# Side-chain changes in a minibinder against an Enterobacteriaceae fimbrial protein

Target, a fimbrial protein from Enterobacteriaceae: MKTRMTLILSALAGGLTLLSSPIRAEDIPIKITGTVQVPPCKINNNTDFNVPFGKISLQKVDGRNYAQPTTVEVSCEYFKGRPYIRLSGGTGQLSGAPDNVLKTTGANPETLGIALYQGDSVDTSSPLKIGAGEQGQLGYEIKKGLSASNTQKSQFTFTAVPYKLGSADLNAGTFSASITMSISYQ

Starting minibinder, 64 residues: MEEFLKELKKAGLGDGFLESLKIIEDDPDEFARDFFENSISNFSEELKEKSRAIFEKYMKKRNQ

Predicted complex (target, then binder):
Amino acid sequence: MKTRMTLILSALAGGLTLLSSPIRAEDIPIKITGTVQVPPCKINNNTDFNVPFGKISLQKVDGRNYAQPTTVEVSCEYFKGRPYIRLSGGTGQLSGAPDNVLKTTGANPETLGIALYQGDSVDTSSPLKIGAGEQGQLGYEIKKGLSASNTQKSQFTFTAVPYKLGSADLNAGTFSASITMSISYQ
Amino acid sequence: MEEFLKELKKAGLGDGFLESLKIIEDDPDEFARDFFENSISNFSEELKEKSRAIFEKYMKKRNQ
Repeated sequence: MKTRMTLILSALAGGLTLLSSPIRAEDIPIKITGTVQVPPCKINNNTDFNVPFGKISLQKVDGRNYAQPTTVEVSCEYFKGRPYIRLSGGTGQLSGAPDNVLKTTGANPETLGIALYQGDSVDTSSPLKIGAGEQGQLGYEIKKGLSASNTQKSQFTFTAVPYKLGSADLNAGTFSASITMSISYQ
Repeated sequence: MEEFLKELKKAGLGDGFLESLKIIEDDPDEFARDFFENSISNFSEELKEKSRAIFEKYMKKRNQ
């Protein structure tokens, strides 16, 4: 005599078990904050740009001699409003000099700077100022040097020139300066 | 110097470069050459070659 069969498999019975802790319902203010900014333009196709001076005569550094006009390509996705330029980072401002003068490294870090001007000349009425500026860290409004405003593609021209702070003689040696440039419309 | 700047202007250099290059007249040859080469370093290769030809003509004349 024989047998029968067994089998089985149970499905799992549900776990009925979890007592979740109640979440307390409180009126909690949720503060949502952020900063909305216009994205900056591309400058020189997002590549580094060099303004070389080469060998210059130290006794001829007067804030006007050895000026180097420089033109860079500018491409903007957003170009409505007024153009601003921010100069930041790098070697920064030369302490005690005007706010358009970059600090150098090398032989004369406290006395030799690079003065910056908007446009293709040493134009003291059109300084290219370093810093966060007047409009939400956008730098300063561009007054001169743009080939066209409010367009996707343009060029920006500025002038860099060796600058001596004070009357002391410069020491012979190398110098270098650097800065990050950002152009945007607001 | 006058002819040099006039030829460079005709080649396409802007007035800012022409004004800046005036300083080389009083510089030694080594400094003049080095400053000139750095001033044109960001130009197109075509404009560099034109500018170099004009510069060498000027340097030859000034060293007579």

The target site consists mainly of loops, including Asn50, Pro52 to Ser57, Asn65 to Ala67, and Asp120. Lys60 lies in a helix, and Gln68 and Pro69 lie in a strand. The binder meets this surface with its second and third helices and adjoining loops.

All structures and binding effects here are inferred by computation rather than observed. Each round is compared with the parent sequence, the best design so far, and changes carry forward only where stated.

## Round 1: p.Ser20Ile

Carrying p.Ser20Ile, the modelled complex appears far less stable than that of the parent sequence. Binder Ser20, in helix 2, hydrogen-bonds to the backbone of target Ala67, whereas the variant cannot be placed reliably. Isoleucine removes the hydroxyl and adds branched bulk, probably a poor match for so close an approach to the backbone.

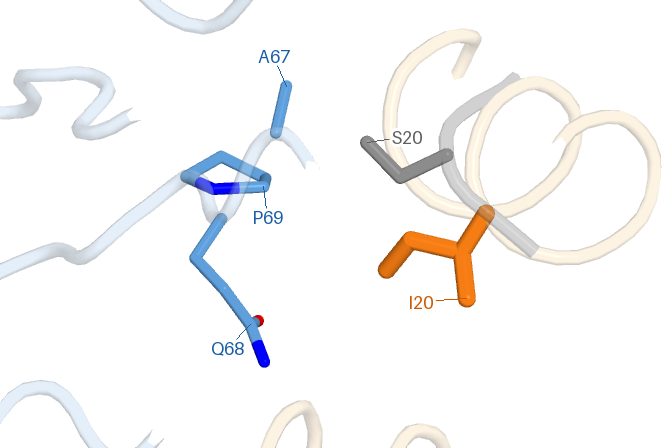
Close-up of p.Ser20Ile, with the old side chain gray, the new one orange, and target Ala67, Gln68 and Pro69 blue. These views use one predicted model apiece and draw its polar contacts as dashes; the text goes by what most predictions agree on, which may be fewer bonds.

## Round 2: p.Asp34Asn/p.Asn38Tyr/p.Ser39Arg

With p.Asp34Asn/p.Asn38Tyr/p.Ser39Arg, predicted binding suffers severely. Along binder helix 3, Asp34 originally meets target Gly54 and Lys55, Asn38 lies against target Pro52 to Gly54, and Ser39 hydrogen-bonds to target Gln68. No dependable arrangement emerges afterward. Added bulk or a more positive charge could be responsible, but the effects cannot be separated.

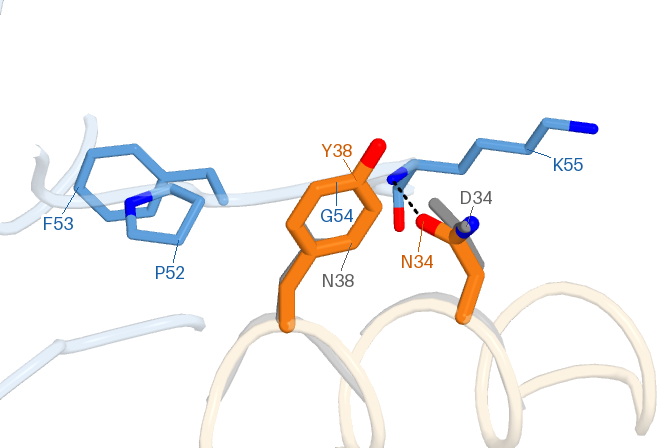
Changes p.Asn38Tyr/p.Asp34Asn beside target Pro52, Phe53, Gly54 and Lys55.

## Round 3: p.Asp34Ala

Upon p.Asp34Ala, the complex is predicted to form far less readily. Binder Asp34 rests against target Gly54 and Lys55 and hydrogen-bonds to the Lys55 backbone. With alanine, the binding mode is uncertain. The combined loss of reach, hydrogen bonding and negative charge beside a lysine plausibly explains the result.

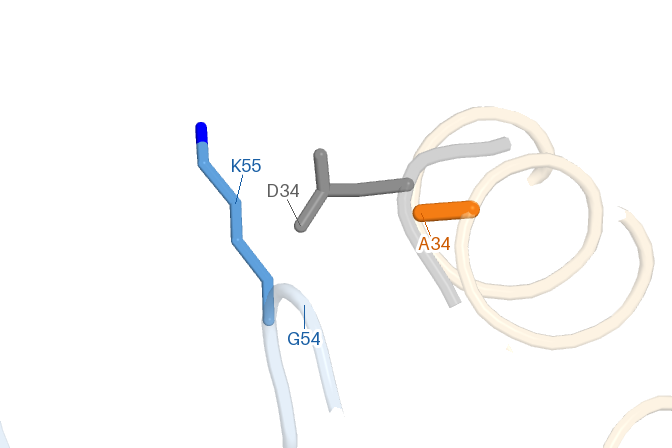
Change p.Asp34Ala beside target Gly54 and Lys55.

## Round 4: p.Asp15Ala/p.Phe17Val/p.Asp27Gln

When p.Asp15Ala/p.Phe17Val/p.Asp27Gln is introduced, the computed complex is much weaker. In binder helix 2, Asp15 grazes target Asp120 and Phe17 covers target Pro69. Binder loop residue Asp27 forms a salt bridge with target Lys60 and a hydrogen bond to target Tyr66. The variant has no trustworthy placement, perhaps because glutamine lacks the charge or valine lacks the reach.

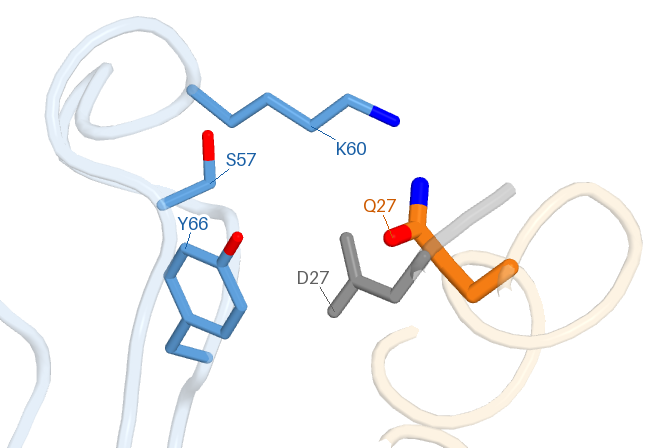
Change p.Asp27Gln beside target Ser57, Lys60 and Tyr66.

## Round 5: p.Asn38Asp

Once p.Asn38Asp is in the sequence, affinity is expected to be far lower. Binder Asn38 fits against target Pro52, Phe53 and Gly54, while the variant's contacts remain undefined. Aspartate is nearly the same size, so the likely cost is placing a charge against this uncharged loop segment.

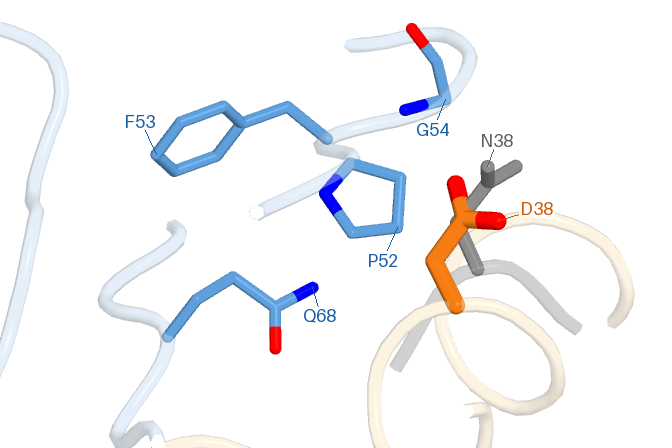
Change p.Asn38Asp beside target Pro52, Phe53, Gly54 and Gln68.

## Round 6: p.Glu30Trp

Applied to this binder, p.Glu30Trp is predicted to be detrimental to binding. Glu30, in binder helix 3, forms a salt bridge with target Lys55. Tryptophan instead leans on that lysine, and binder Asp34 loses contact with target Gly54. The large ring may disturb nearby packing without repaying the lost charge pair.

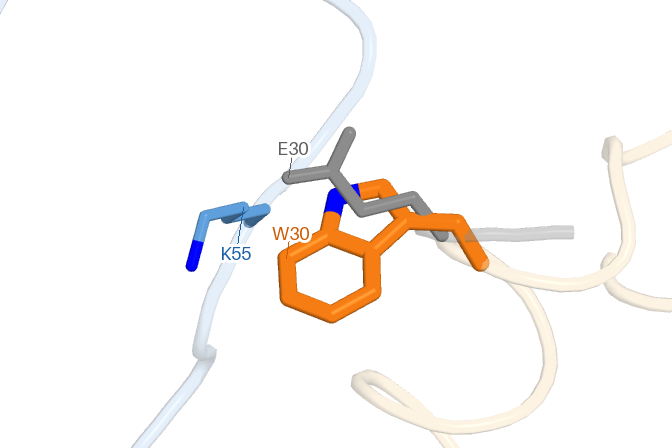
Change p.Glu30Trp beside target Lys55.

## Round 7: p.Phe17Asn/p.Ile23Leu/p.Asp26Pro

Carrying p.Phe17Asn/p.Ile23Leu/p.Asp26Pro, the modelled complex appears much less stable. Beforehand, binder Phe17 meets target Pro69, Ile23 in helix 2 meets target Asn65 and Tyr66, and the loop backbone at Asp26 hydrogen-bonds to target Lys60. Afterward, no clear binding geometry is found. Lost hydrophobic surface, altered branching and a stiffer loop are all possible causes.

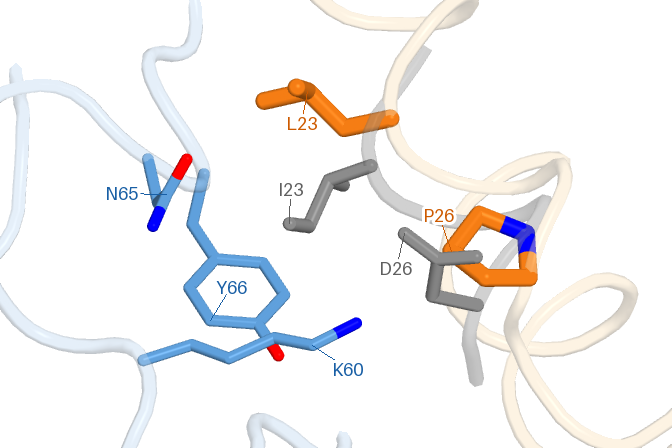
Changes p.Ile23Leu/p.Asp26Pro beside target Lys60, Asn65 and Tyr66.

## Round 8: p.Asn38Leu

With p.Asn38Leu, computed binding suffers heavily. The fit of binder Asn38 against target Pro52 to Gly54 gives way to an unresolved interface. Since both leucine and aspartate fare badly, the position may be sensitive to branched hydrophobic bulk as well as charge.

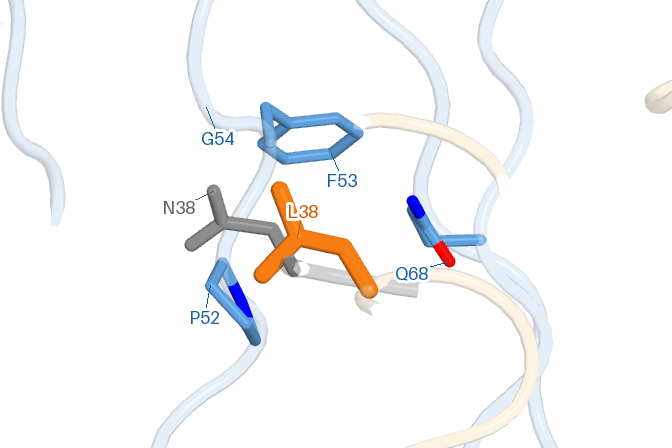
Change p.Asn38Leu beside target Pro52, Phe53, Gly54 and Gln68.

## Round 9: p.Asn42His

Upon p.Asn42His, the complex is expected to form less readily. Binder Asn42, in the loop after helix 3, hydrogen-bonds to the backbone of target Asn50, whereas histidine makes no lasting contact. Binder Phe31 also loses target Ser57, and binder Asp34 and Asn38 lose target Gly54, suggesting that the amide helps seat the helix.

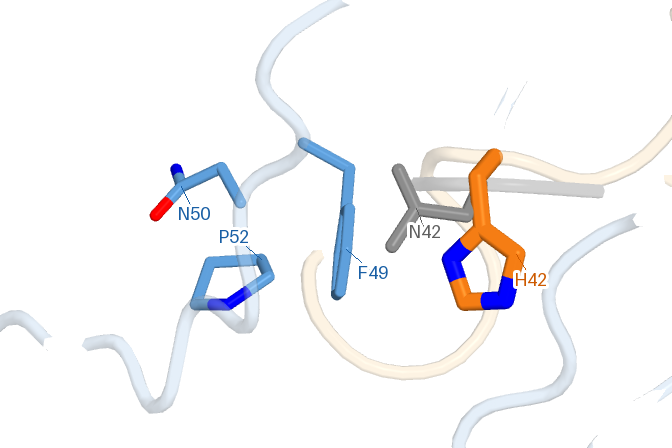
Change p.Asn42His beside target Phe49, Asn50 and Pro52.

## Round 10: p.Ile23Arg

When p.Ile23Arg is introduced, the predicted complex is far weaker. Binder Ile23 nestles against target Asn65 and Tyr66, but the arginine variant cannot be positioned with confidence. A long cation probably suits this spot poorly, particularly with target Lys60 nearby.

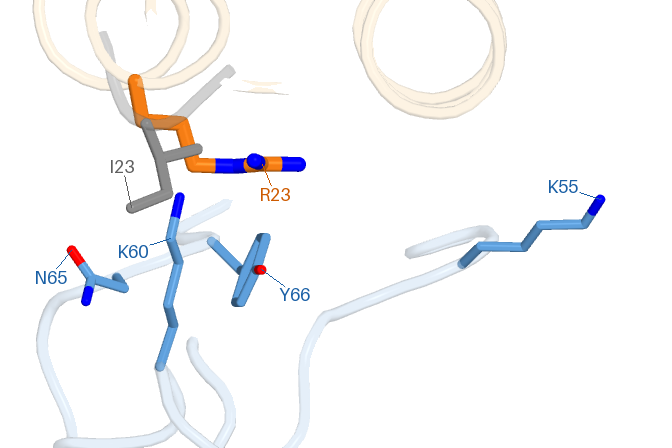
Change p.Ile23Arg beside target Lys55, Lys60, Asn65 and Tyr66.

## Round 11: p.Ile23Val/p.Glu30Pro/p.Phe31Leu

Once p.Ile23Val/p.Glu30Pro/p.Phe31Leu is in the sequence, affinity is predicted to be far higher, and this variant becomes the parent sequence. Binder Val23 retains contact with target Asn65 and Tyr66, and its backbone takes over the hydrogen bond to target Lys60 from binder Asp26. In helix 3, Pro30 gives up the salt bridge to target Lys55 and has no persistent partner. Binder Leu31 touches only target Lys55, where phenylalanine also reaches Ile56 and Ser57.

The contacts alone do not explain so large a gain. Smaller side chains may let the binder settle better, and proline may suit the start of helix 3, but no change is isolated.

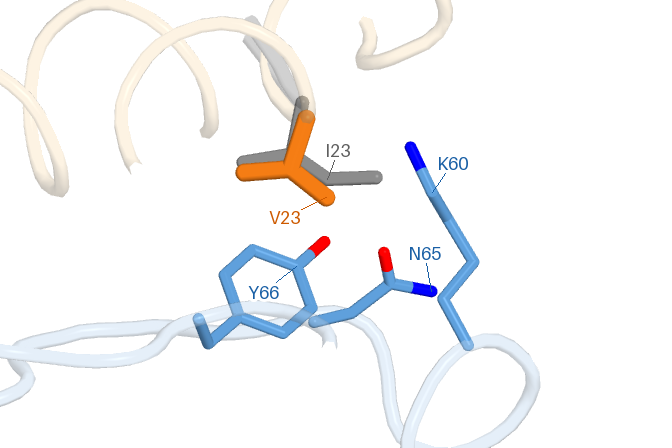
Change p.Ile23Val beside target Lys60, Asn65 and Tyr66.

## Round 12: p.Phe17Met/p.Asp27Gln/p.Asp34Trp

Applied to the new parent sequence, p.Phe17Met/p.Asp27Gln/p.Asp34Trp is predicted to be highly detrimental to binding. Binder Phe17, Asp27 and Asp34 engage target Pro69, Lys60 with Tyr66, and Lys55, respectively; their replacements yield no credible arrangement. Removing acidic groups beside both lysines is a plausible cause, although individual contributions are unresolved.

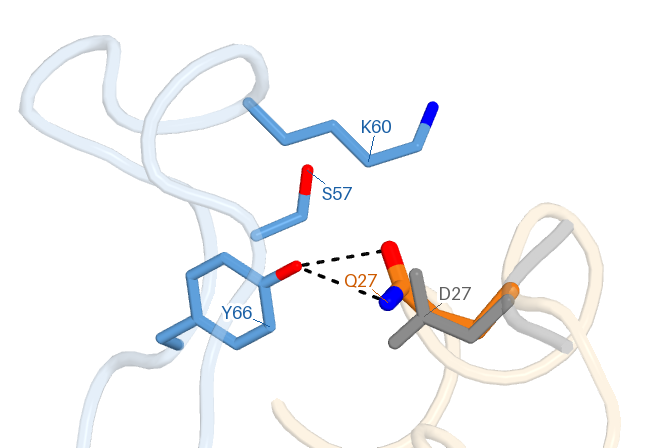
Change p.Asp27Gln beside target Ser57, Lys60 and Tyr66.

## Round 13: p.Asp15Arg/p.Gly16His/p.Val23Tyr

Carrying p.Asp15Arg/p.Gly16His/p.Val23Tyr, the computed complex appears far less stable. In binder helix 2, Asp15 skims target Asp120, the Gly16 backbone hydrogen-bonds to it, and Val23 engages target Lys60, Asn65 and Tyr66. The variant's orientation is uncertain. Every replacement is larger, so crowding is a reasonable inference.

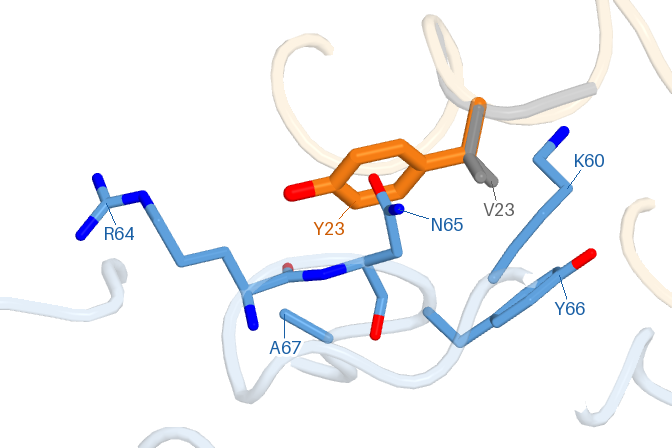
Change p.Val23Tyr, laid onto the earlier design's pose, beside target Lys60, Asn65 and Tyr66.

## Round 14: p.Phe17Met

With p.Phe17Met, predicted binding improves, and the change joins the parent sequence. Methionine sits against target Pro69, as phenylalanine does. Binder Ser20 gains packing against target Ala67, while binder Leu31 loses target Lys55. A long, flexible, nonpolar chain may preserve the proline contact while letting helix 2 settle. This result also points to the aspartate changes as the likelier liabilities in round 12.

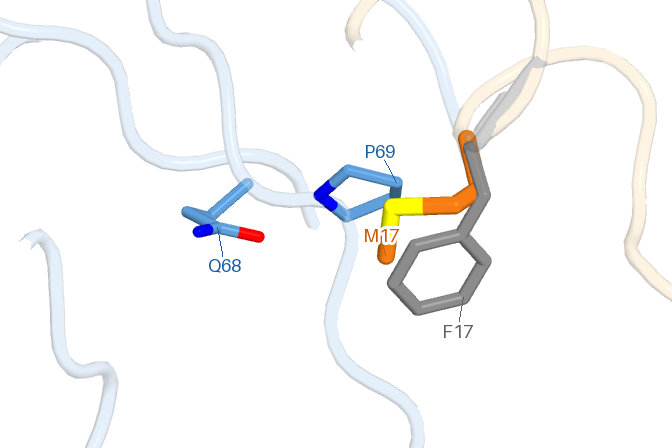
Change p.Phe17Met beside target Gln68 and Pro69.

## Round 15: p.Asp26Arg/p.Asn38Tyr/p.Ser39Tyr

Upon p.Asp26Arg/p.Asn38Tyr/p.Ser39Tyr, the complex is predicted to form much less readily. Binder Asp26 brushes target Lys60, Asn38 rests on target Pro52 and Phe53, and Ser39 hydrogen-bonds to target Gln68. No reliable contacts can be assigned to the replacements. The tyrosines may overcrowd helix 3's contact face, or arginine may repel the lysine.

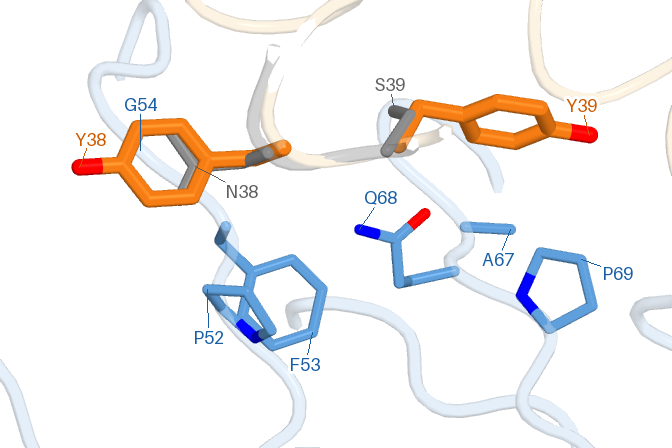
Changes p.Asn38Tyr/p.Ser39Tyr beside target Pro52 to Gly54 and Ala67 to Pro69.

## Round 16: p.Ala11Leu/p.Met17Phe/p.Leu31Phe

When p.Ala11Leu/p.Met17Phe/p.Leu31Phe is introduced, the modelled complex is much weaker. Binder position 11, in helix 1, has no consistent target contact with either residue, and position 17 stays on target Pro69. Binder Phe31 adds target Lys55 and Ile56 to leucine's Ser57 contact. Binder Asp27 gains a hydrogen bond to target Ser57 and packing against Tyr66.

These added contacts do not explain the decline. Undoing round 14 probably contributes, but the shares of the other changes are unknown.

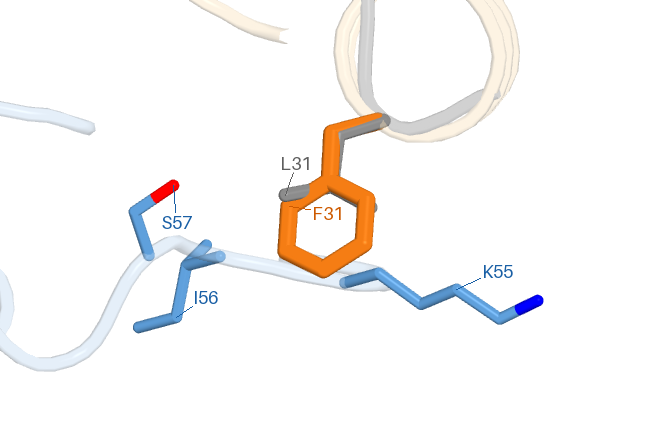
Change p.Leu31Phe beside target Lys55, Ile56 and Ser57.

## Round 17: p.Asn42Ile

Once p.Asn42Ile is in the sequence, affinity is expected to be lower. Binder Asn42's hydrogen bond to the target Asn50 backbone is replaced by glancing contact with target Asn50 and Thr70. Together with the histidine result, this suggests a preference for the amide's hydrogen-bonding geometry.

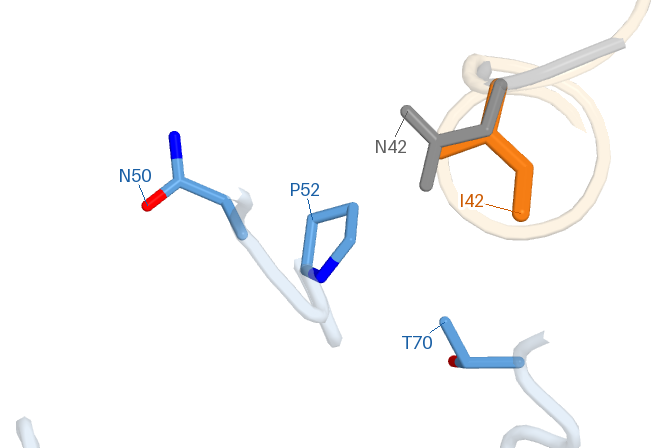
Change p.Asn42Ile beside target Asn50, Pro52 and Thr70.

## Round 18: p.Asp26Glu/p.Leu31Tyr/p.Asn38Ala

Applied to this binder, p.Asp26Glu/p.Leu31Tyr/p.Asn38Ala is predicted to be roughly neutral for binding, and it is not retained. Binder Glu26 still only grazes target Lys60, and Ala38 keeps asparagine's contact with target Pro52 and Phe53. Binder Tyr31 exchanges target Ser57 for Lys55 and Ile56. Binder Asp27 gains a hydrogen bond to target Ser57, while Asp34 loses its bond to the target Lys55 backbone. These gains and losses may offset each other.

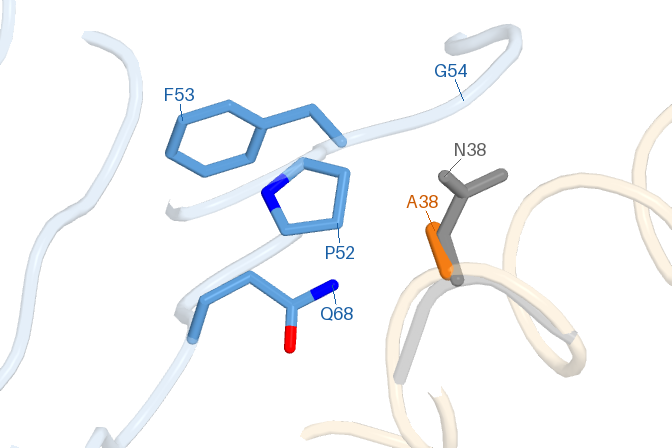
Change p.Asn38Ala beside target Pro52, Phe53, Gly54 and Gln68.

## Final design

The best design comes from round 14. It carries p.Phe17Met/p.Ile23Val/p.Glu30Pro/p.Phe31Leu, has a confidently modelled interface, and is predicted to bind far better than the starting minibinder.

Final sequence: MEEFLKELKKAGLGDGMLESLKVIEDDPDPLARDFFENSISNFSEELKEKSRAIFEKYMKKRNQ

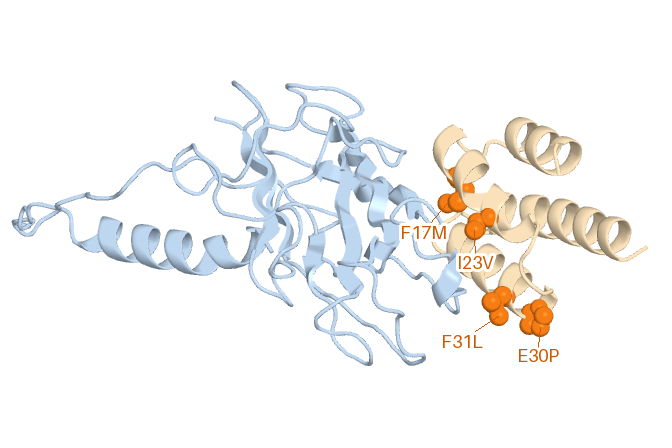
The whole final complex, with the target pale blue, the binder pale orange, and side chains that differ from the start as orange spheres.

## What this target wants from a binder

On binder helix 2, the predictions favor flexible, nonpolar Met17 against target Pro69, small, polar Ser20 at the target Ala67 backbone, and a compact hydrophobic residue at position 23 against target Asn65 and Tyr66. The backbones of binder Gly16 and Val23 bond to target Asp120 and Lys60. Val23, Pro30 and Leu31 are supported only as a set.

Farther along the binder, the favored design keeps acidic Asp27 and Asp34 beside target Lys60 and Lys55, Ser39 bonded to target Gln68, and Asn42 bonded to the target Asn50 backbone. Evidence for Asp27 and Ser39 comes only from combined changes, and binder Phe35, against target Tyr66 and Gln68, is untested. Binder position 38 appears to prefer a small, uncharged side chain: asparagine, or possibly alanine.

The predictions disfavor isoleucine at binder position 20, arginine at 23, tryptophan at 30, alanine at 34, aspartate or leucine at 38, and histidine or isoleucine at 42. On this loop-rich surface, they generally favor compact side chains and well-placed polar groups over added bulk.